The surface that the binder covered was built mostly from loops, with aromatic and aliphatic side chains scattered among charged ones. It belonged to a HAD family hydrolase from Chloroflexota, and the binder was a helical miniprotein of 70 residues. Every structure and every effect on binding here was a computational judgement, not a measurement.

Target sequence: MNIYFDCDYTLITWDGKLRPKVEDTFRKLKEDGHDIYVWSGVGIRWLEVRRHNLEQYVTDCFHKPLFDYERKMQEFGIDPRPDIIVDDYLEITRFFGGIRITPYVYEKLDDRDMDKVYQFISSVSSNQRPDFTLNS

Starting binder: SMEEEREEVRERIERAKRILRERGIPVPDLLDLMLGVLDPANPLMKNPEEKRRSVAKHRADVARIEKSLQ

In the starting model, the only steady contact was between binder Leu30, in helix 2, and target Val42. All changes were made in the binder, each time to the best design so far.

## Mutant 1

The first mutant carried Asp29Pro, Ser54Ala and Asp61Gln; predicted binding was diminished. None of these positions had held a steady contact. The binder shifted, so that Pro29 in helix 2 grazed target Glu48, while in helix 3 Ala54 brushed target Leu66 and Gln61 leaned on target Tyr9. Binder Glu50 also gained a salt bridge with target Arg71. These added contacts did not explain the decline, and the starting design stayed.

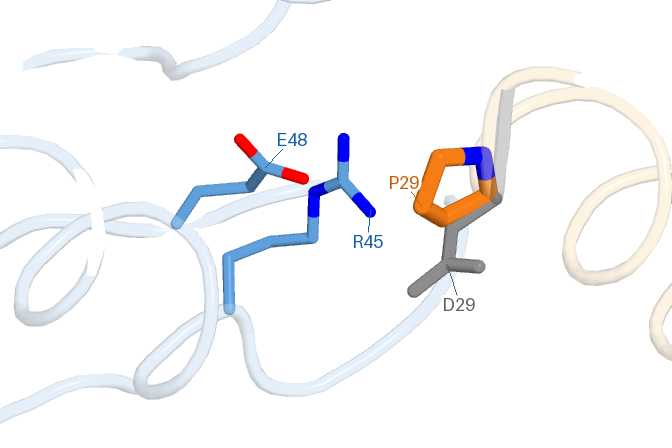
Asp29Pro near target Arg45 and Glu48, with the old binder laid onto the new pose; the old side chain is gray, the new one orange and target residues blue. Dashes in these pictures mark polar contacts in a single prediction; the description keeps to bonds found in a majority of the models.

## Mutant 2

As for Leu20Phe with Ser54Asp, the binder was predicted to bind far worse. Neither position, in helices 1 and 3 respectively, had touched the target steadily. The mutant could not be placed with any certainty, so contacts offered no explanation, and both changes were dropped.

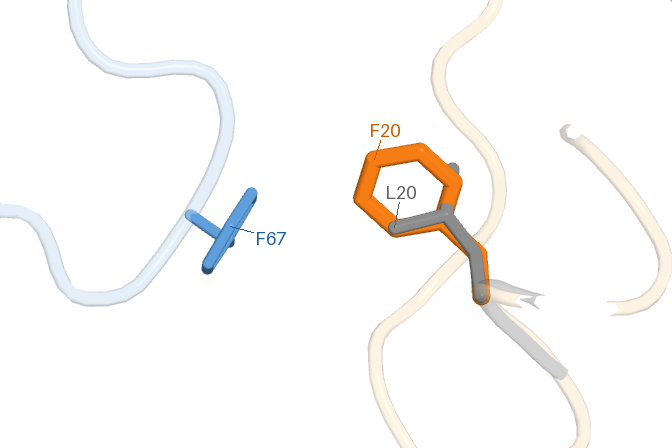
Leu20Phe near target Phe67, with the mutant laid onto the earlier design's pose.

## Mutant 3

The next variant combined Ile25His, Pro26Asp and Ser68Gln; predicted affinity increased. The binder shifted, and all three previously idle positions met the target. In the loop after helix 1, His25 rested against target Phe67, and the backbone of Asp26 hydrogen-bonded to target Tyr89 and Glu91, although this brought two acids together.

In helix 3, Gln68 hydrogen-bonded to target His63 and the backbone of target Lys64 and Leu66, lay against target Leu66 and Phe76, and bonded through its own backbone to target Lys72. Glutamine reaches farther than serine, and its amide both donates and accepts hydrogen bonds, which suits exposed backbone. No single change could be credited, and all three were carried forward.

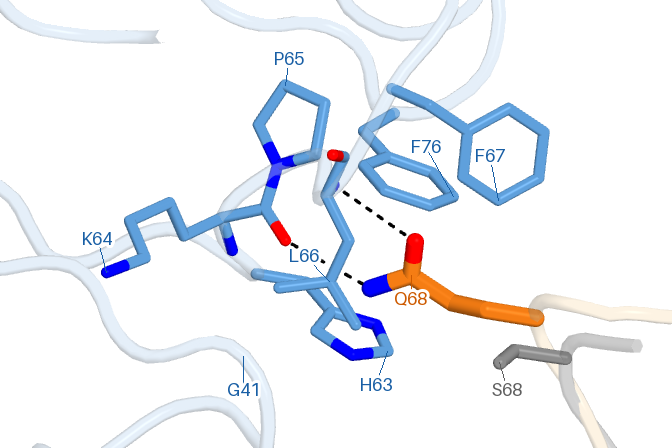
Ser68Gln with target Gly41, His63, Lys64, Pro65, Leu66, Phe67 and Phe76.

## Mutant 4

With Met34Leu, predicted binding was weakened. In helix 2, Met34 had only grazed target Tyr9, whereas leucine pressed against it, but binder Arg53 lost its contact with target Trp14. The branched side chain may have gained a closer local fit at a cost elsewhere. Met34 stayed.

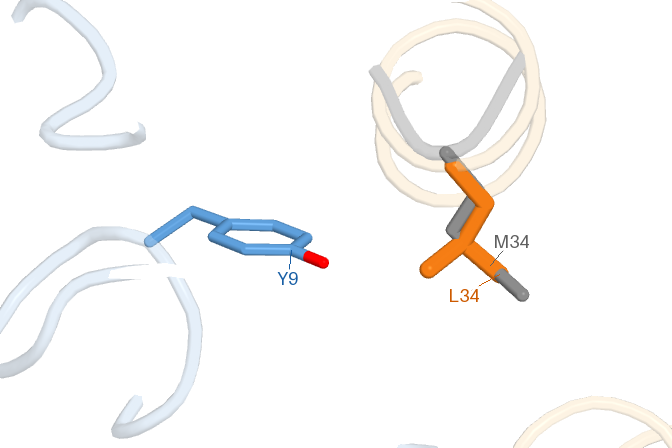
Met34Leu beside target Tyr9.

## Mutant 5

As for Glu50Lys, the binder was expected to bind about as well as before. Both side chains merely skimmed target Trp14 from helix 3, suggesting that the position was too peripheral for its charge to matter much. Glu50 was retained.

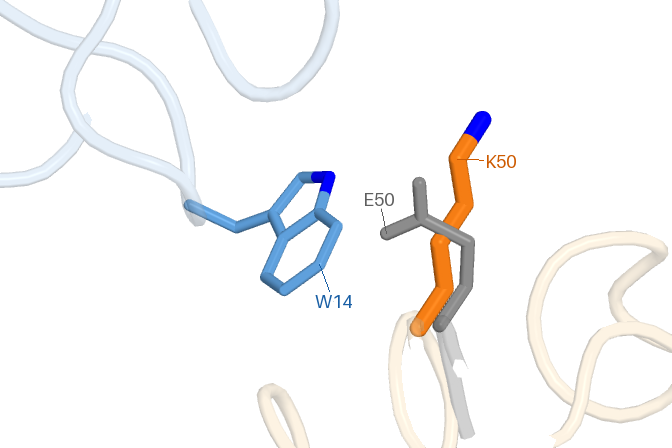
Glu50Lys beside target Trp14.

## Mutant 6

The variant with Val37Ile and Asp61Leu had lower computed affinity than the best design so far. Val37, in helix 2, had nestled against target Trp14 and Tyr106; the larger isoleucine met target Tyr9 and Val105 instead. Leu61 lay on target Val42, as aspartate had. Binder Lys57 and Gln68 gained hydrogen bonds to the backbone of target Trp14 and Gly41, respectively. Either the altered aromatic packing or the lost charge could have outweighed these gains, and neither change was kept.

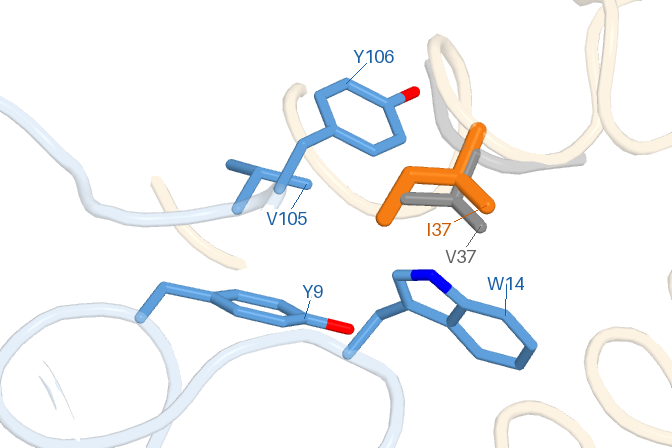
Val37Ile among target Tyr9, Trp14, Val105 and Tyr106.

## Mutant 7

In the Asp61Glu mutant, modelled binding was reduced. Glutamate kept the contact with target Val42 and formed a salt bridge with target Arg45, but also approached the like-charged target Asp8. Binder Lys57 lost its salt bridge with that aspartate and gained a hydrogen bond to the backbone of target Trp14, while binder Arg53 came away from the tryptophan. One extra methylene apparently unsettled the neighbouring network, so Asp61 stayed.

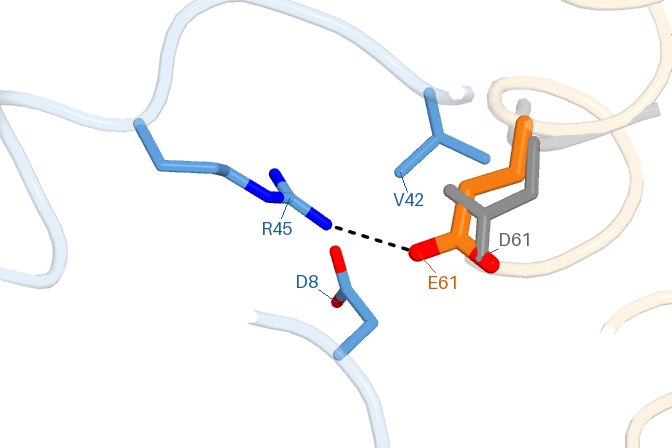
Asp61Glu with target Asp8, Val42 and Arg45.

## Mutant 8

With Asp26Pro and Arg64Glu, the binder ended up binding better in the prediction. Restoring the original proline gave up the backbone hydrogen bonds to target Tyr89 and Glu91, but kept contact with Glu91 and removed the negative charge beside it. In helix 3, Glu64 rested on target Val42 just as arginine had. Relief of repulsion was a plausible reason, although the two changes were not separated. Both were carried forward.

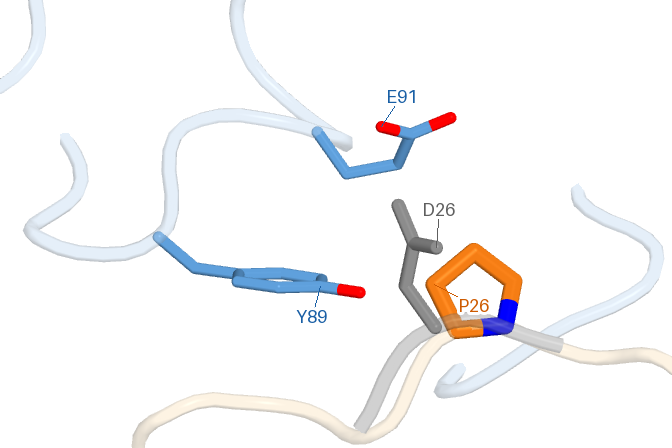
Asp26Pro beside target Tyr89 and Glu91.

## Mutant 9

For the variant bearing Asp61Gly and Gln68Arg, predicted affinity fell steeply, and no reliable placement emerged. By this stage Asp61 had been salt-bridged to target Arg45 as well as touching target Val42. Glycine removed that side chain and tends to weaken helices, while arginine could not easily copy the compact bonding of Gln68 to the target backbone. Either could have been responsible, and both were discarded.

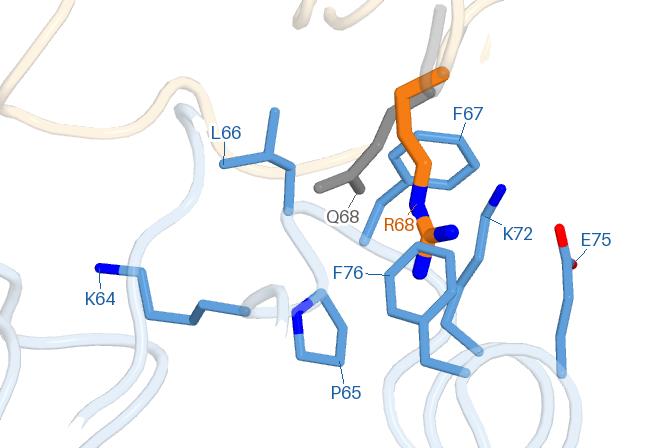
Gln68Arg near target Lys64, Pro65, Leu66, Phe67, Lys72, Glu75 and Phe76, with the mutant laid onto the earlier design's pose.

## Mutant 10

This mutant carried Pro28Leu, Lys57Ile and His58Leu; predicted binding was greatly diminished, and the arrangement of the complex became uncertain. Pro28, in the loop, had sat against target Leu66 and Tyr89. In helix 3, Lys57 had paired with target Asp8 and lain along target Trp14, and both it and His58 had hydrogen-bonded to target Tyr9. Aliphatic side chains can make none of those polar bonds, which may have contributed. The changes were dropped.

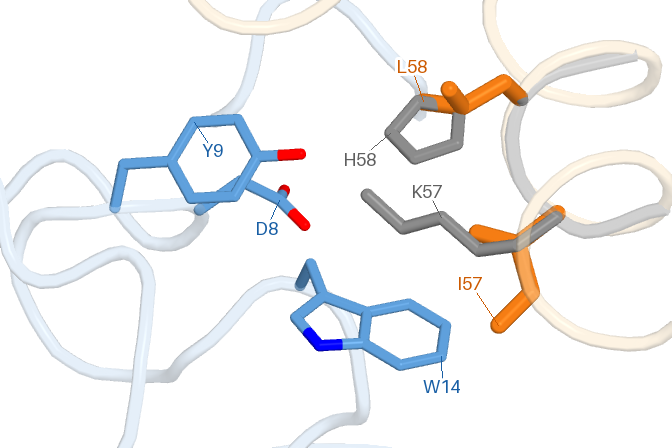
Lys57Ile and His58Leu near target Asp8, Tyr9 and Trp14, with the mutant laid onto the earlier design's pose.

## Mutant 11

As for Leu44Gly, Glu50Arg and Ile65Gln, the binder was computed to bind much worse, with no dependable docking. Leu44, in the loop before helix 3, had covered target Trp14 and Tyr106, and Ile65, in that helix, had covered target Val42 and Leu66. Position 50 was peripheral and had tolerated lysine, so the loss of those hydrophobic side chains was the likelier cause. None was adopted.

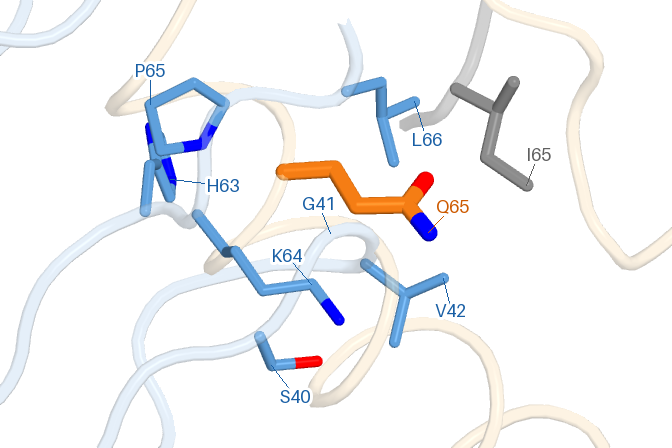
Ile65Gln near target Ser40, Gly41, Val42, His63, Lys64, Pro65 and Leu66, with the mutant laid onto the earlier design's pose.

## Mutant 12

The variant with Asp29Pro alone had higher predicted affinity than the best design so far. Asp29 had touched target Tyr89 while lying near target Asp88. Proline kept the aromatic contact without the like charge, and it also fits well at the start of a helix. The same change had been part of the less favorable first mutant, but with other partners and in another pose. This time it was carried forward.

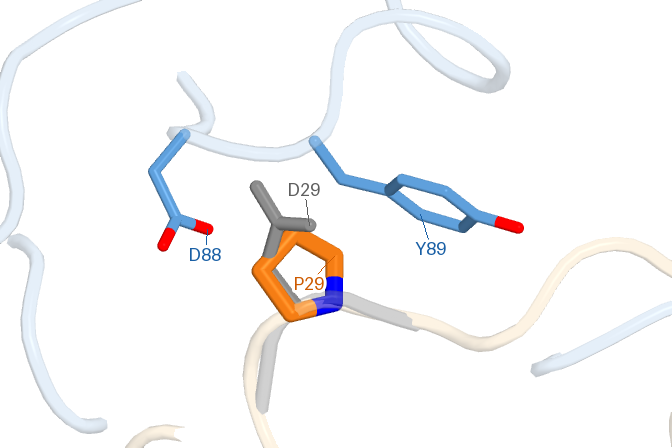
Asp29Pro beside target Asp88 and Tyr89.

## Mutant 13

With Ala16Ile and Ser54Thr, modelled binding was sharply reduced. Position 16, in helix 1, made no steady target contact before or after. Ser54 had fitted against target Trp14, but the binder now docked differently, and Thr54 only brushed target Leu66. Branching may have crowded the tryptophan, or isoleucine may have disturbed the binder's own fold. Neither change was kept.

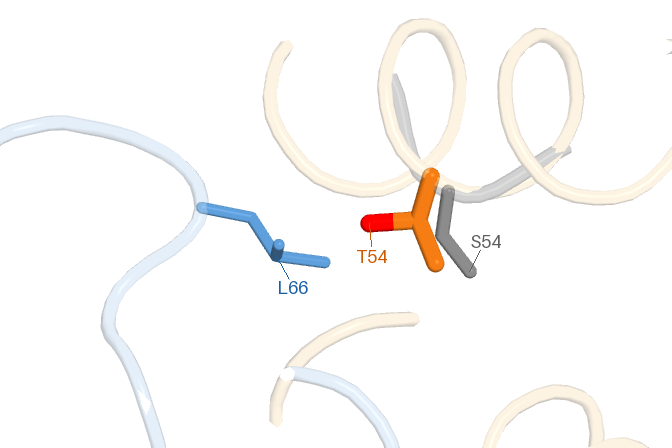
Ser54Thr near target Leu66, with the old binder laid onto the new pose.

## Mutant 14

Given Pro29Lys, Leu30Tyr and Asn42Ile, the binder was predicted to bind far worse. Lys29 left target Tyr89 and approached the like-charged target Arg100, while Tyr30 stayed on target Tyr9, as leucine had. In the loop, Ile42 exchanged the asparagine's hydrogen bond to target Tyr106 for contact with target Trp14.

Binder Met45 and His58 also moved onto that tryptophan, and binder Leu33 reached target Val105. However, binder Leu44 and Arg53 left the tryptophan, and binder Pro28 left target Leu66. The new hydrophobic contacts seemed a poor substitute for the old fit, and the mutant was set aside.

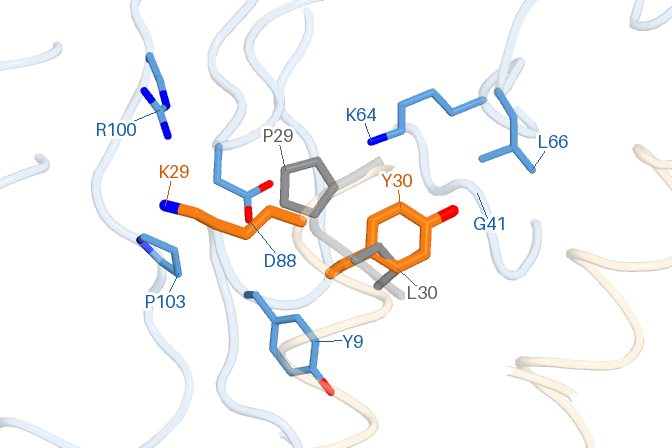
Leu30Tyr and Pro29Lys with target Tyr9, Gly41, Lys64, Leu66, Asp88, Arg100 and Pro103.

## Mutant 15

In the variant with Leu20Trp and Gln68Tyr, computed affinity dropped heavily. Leu20 had lain against target Phe67, and Gln68 had gripped the backbone nearby. The binder adopted another orientation, with Trp20 on target Trp14 and Tyr68 on target Tyr106. One or both rings probably could not fit the original site, and neither was kept.

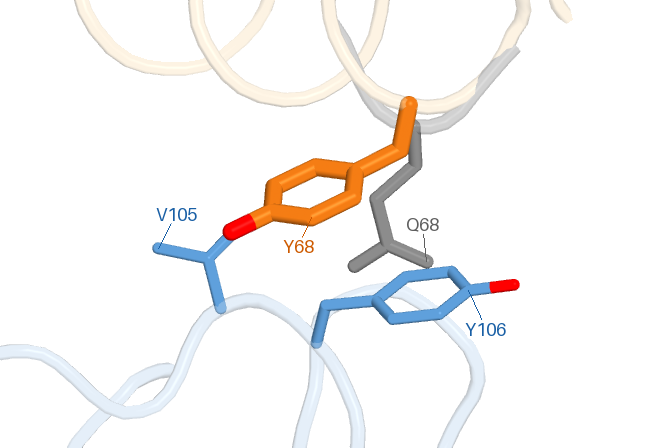
Gln68Tyr near target Val105 and Tyr106, with the old binder laid onto the new pose.

## Mutant 16

In the Pro26Lys mutant, predicted binding was preserved. Lysine touched target Glu91, as proline had, and added a salt bridge to it and a backbone hydrogen bond to target Tyr89. These brought no clear benefit, perhaps because exposed ion pairs compete with water and the loop had lost some rigidity. Pro26 stayed.

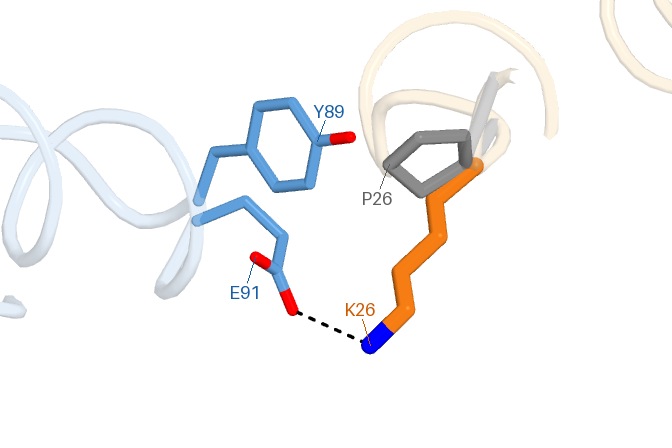
Pro26Lys beside target Tyr89 and Glu91.

## Mutant 17

As for Leu30Met with Arg53Lys, the binder was expected to bind much as before. Flexible methionine reached beyond target Tyr9 to target Asp8 and Val42, and Lys53 lay on target Trp14 as arginine had. Binder Leu33 gained contact with target Val105 and binder Lys57 a hydrogen bond to target Tyr9, while binder Pro28 lost contact with target Leu66. Gains and losses may have balanced, and the changes were not adopted.

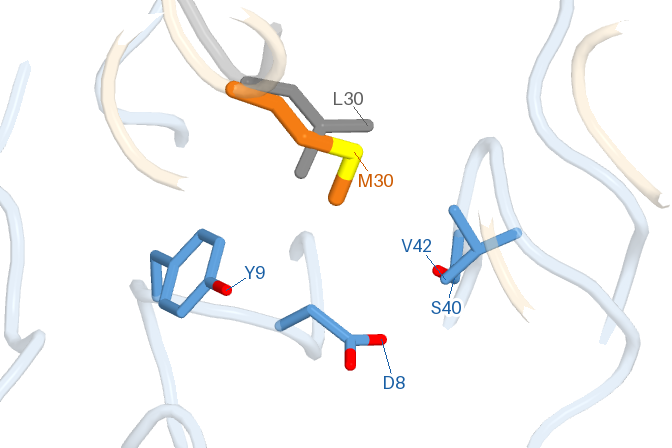
Leu30Met with target Asp8, Tyr9, Ser40 and Val42.

## Mutant 18

The Leu33Trp variant roughly matched the best design so far in predicted affinity. From helix 2, tryptophan kept leucine's contacts with target Tyr9 and Pro103, reached target Val105 and hydrogen-bonded to target Asp88. There was apparently room for the ring, but its extra contacts did not improve the outcome. Leu33 was retained.

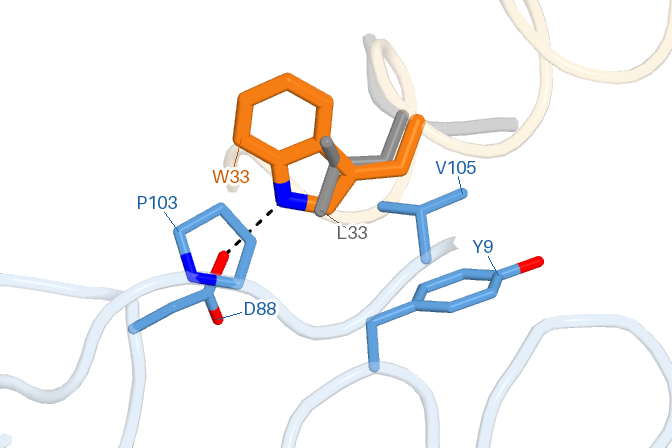
Leu33Trp with target Tyr9, Asp88, Pro103 and Val105.

## Mutant 19

This mutant carried Val37Lys, Ser54Ile and Lys57Tyr; predicted binding was severely weakened, and no trustworthy placement was found. All three original residues had touched target Trp14. The changes put a charge where valine had met aromatic rings, enlarged the small serine and removed the lysine that paired with target Asp8. Any of these could have done the damage, and all were dropped.

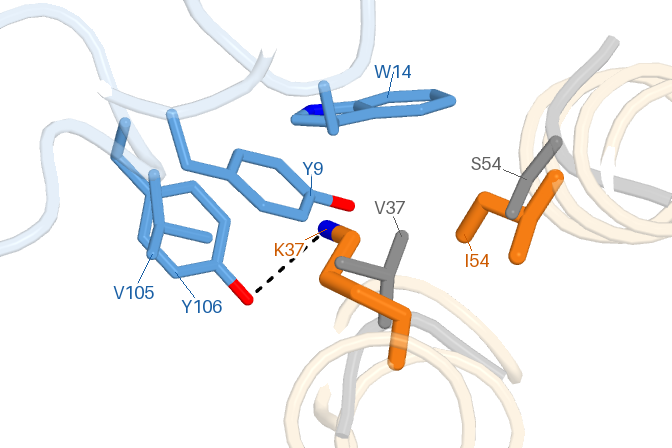
Val37Lys and Ser54Ile near target Tyr9, Trp14, Val105 and Tyr106, with the mutant laid onto the earlier design's pose.

## The best design and what the predictions favored

Mutant 12 was the best overall, with far better predicted binding than the start and a confidently modelled interface. It differed from the start by Ile25His, Asp29Pro, Arg64Glu and Ser68Gln, position 26 having returned to proline.

Final binder: SMEEEREEVRERIERAKRILRERGHPVPPLLDLMLGVLDPANPLMKNPEEKRRSVAKHRADVAEIEKQLQ

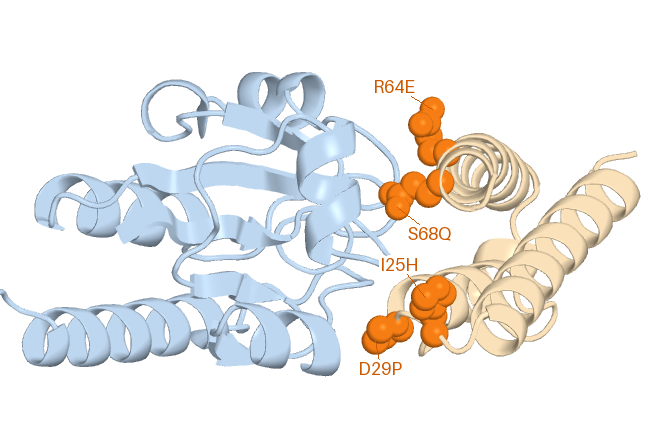
The final complex, with the target pale blue, the binder pale orange and the side chains that differ from the start as orange spheres.

The predictions favored close, mostly nonpolar cover for the target's exposed rings. Binder Val37, Leu44, the small Ser54 and the long Arg53 and Lys57 surrounded target Trp14, while binder Leu30 and Leu33 covered target Tyr9. Binder Leu20, His25 and Leu69 met target Phe67, and binder Ile65 covered target Val42 and Leu66. Beside target Tyr89 and the acidic Asp88 and Glu91, proline served well at binder positions 26, 28 and 29.

The favored designs also kept well-placed polar groups: binder Gln68 on the backbone of target Lys64 and Leu66, Lys57 on target Asp8, Asp61 on target Arg45, His58 on target Tyr9 and Asn42 on target Tyr106. Most were changed only alongside other residues, so their individual importance remained an inference.

Binder positions 26, 30, 33, 50 and 53 accepted some substitutions without predicted gain. The predictions argued against acids facing target Asp88 or Glu91, a longer acid at binder position 61 and leucine at 34. More tentatively, they disfavored extra bulk at binder positions 20, 37, 54 and 68, and stripping away either the polar partners or the hydrophobic cover.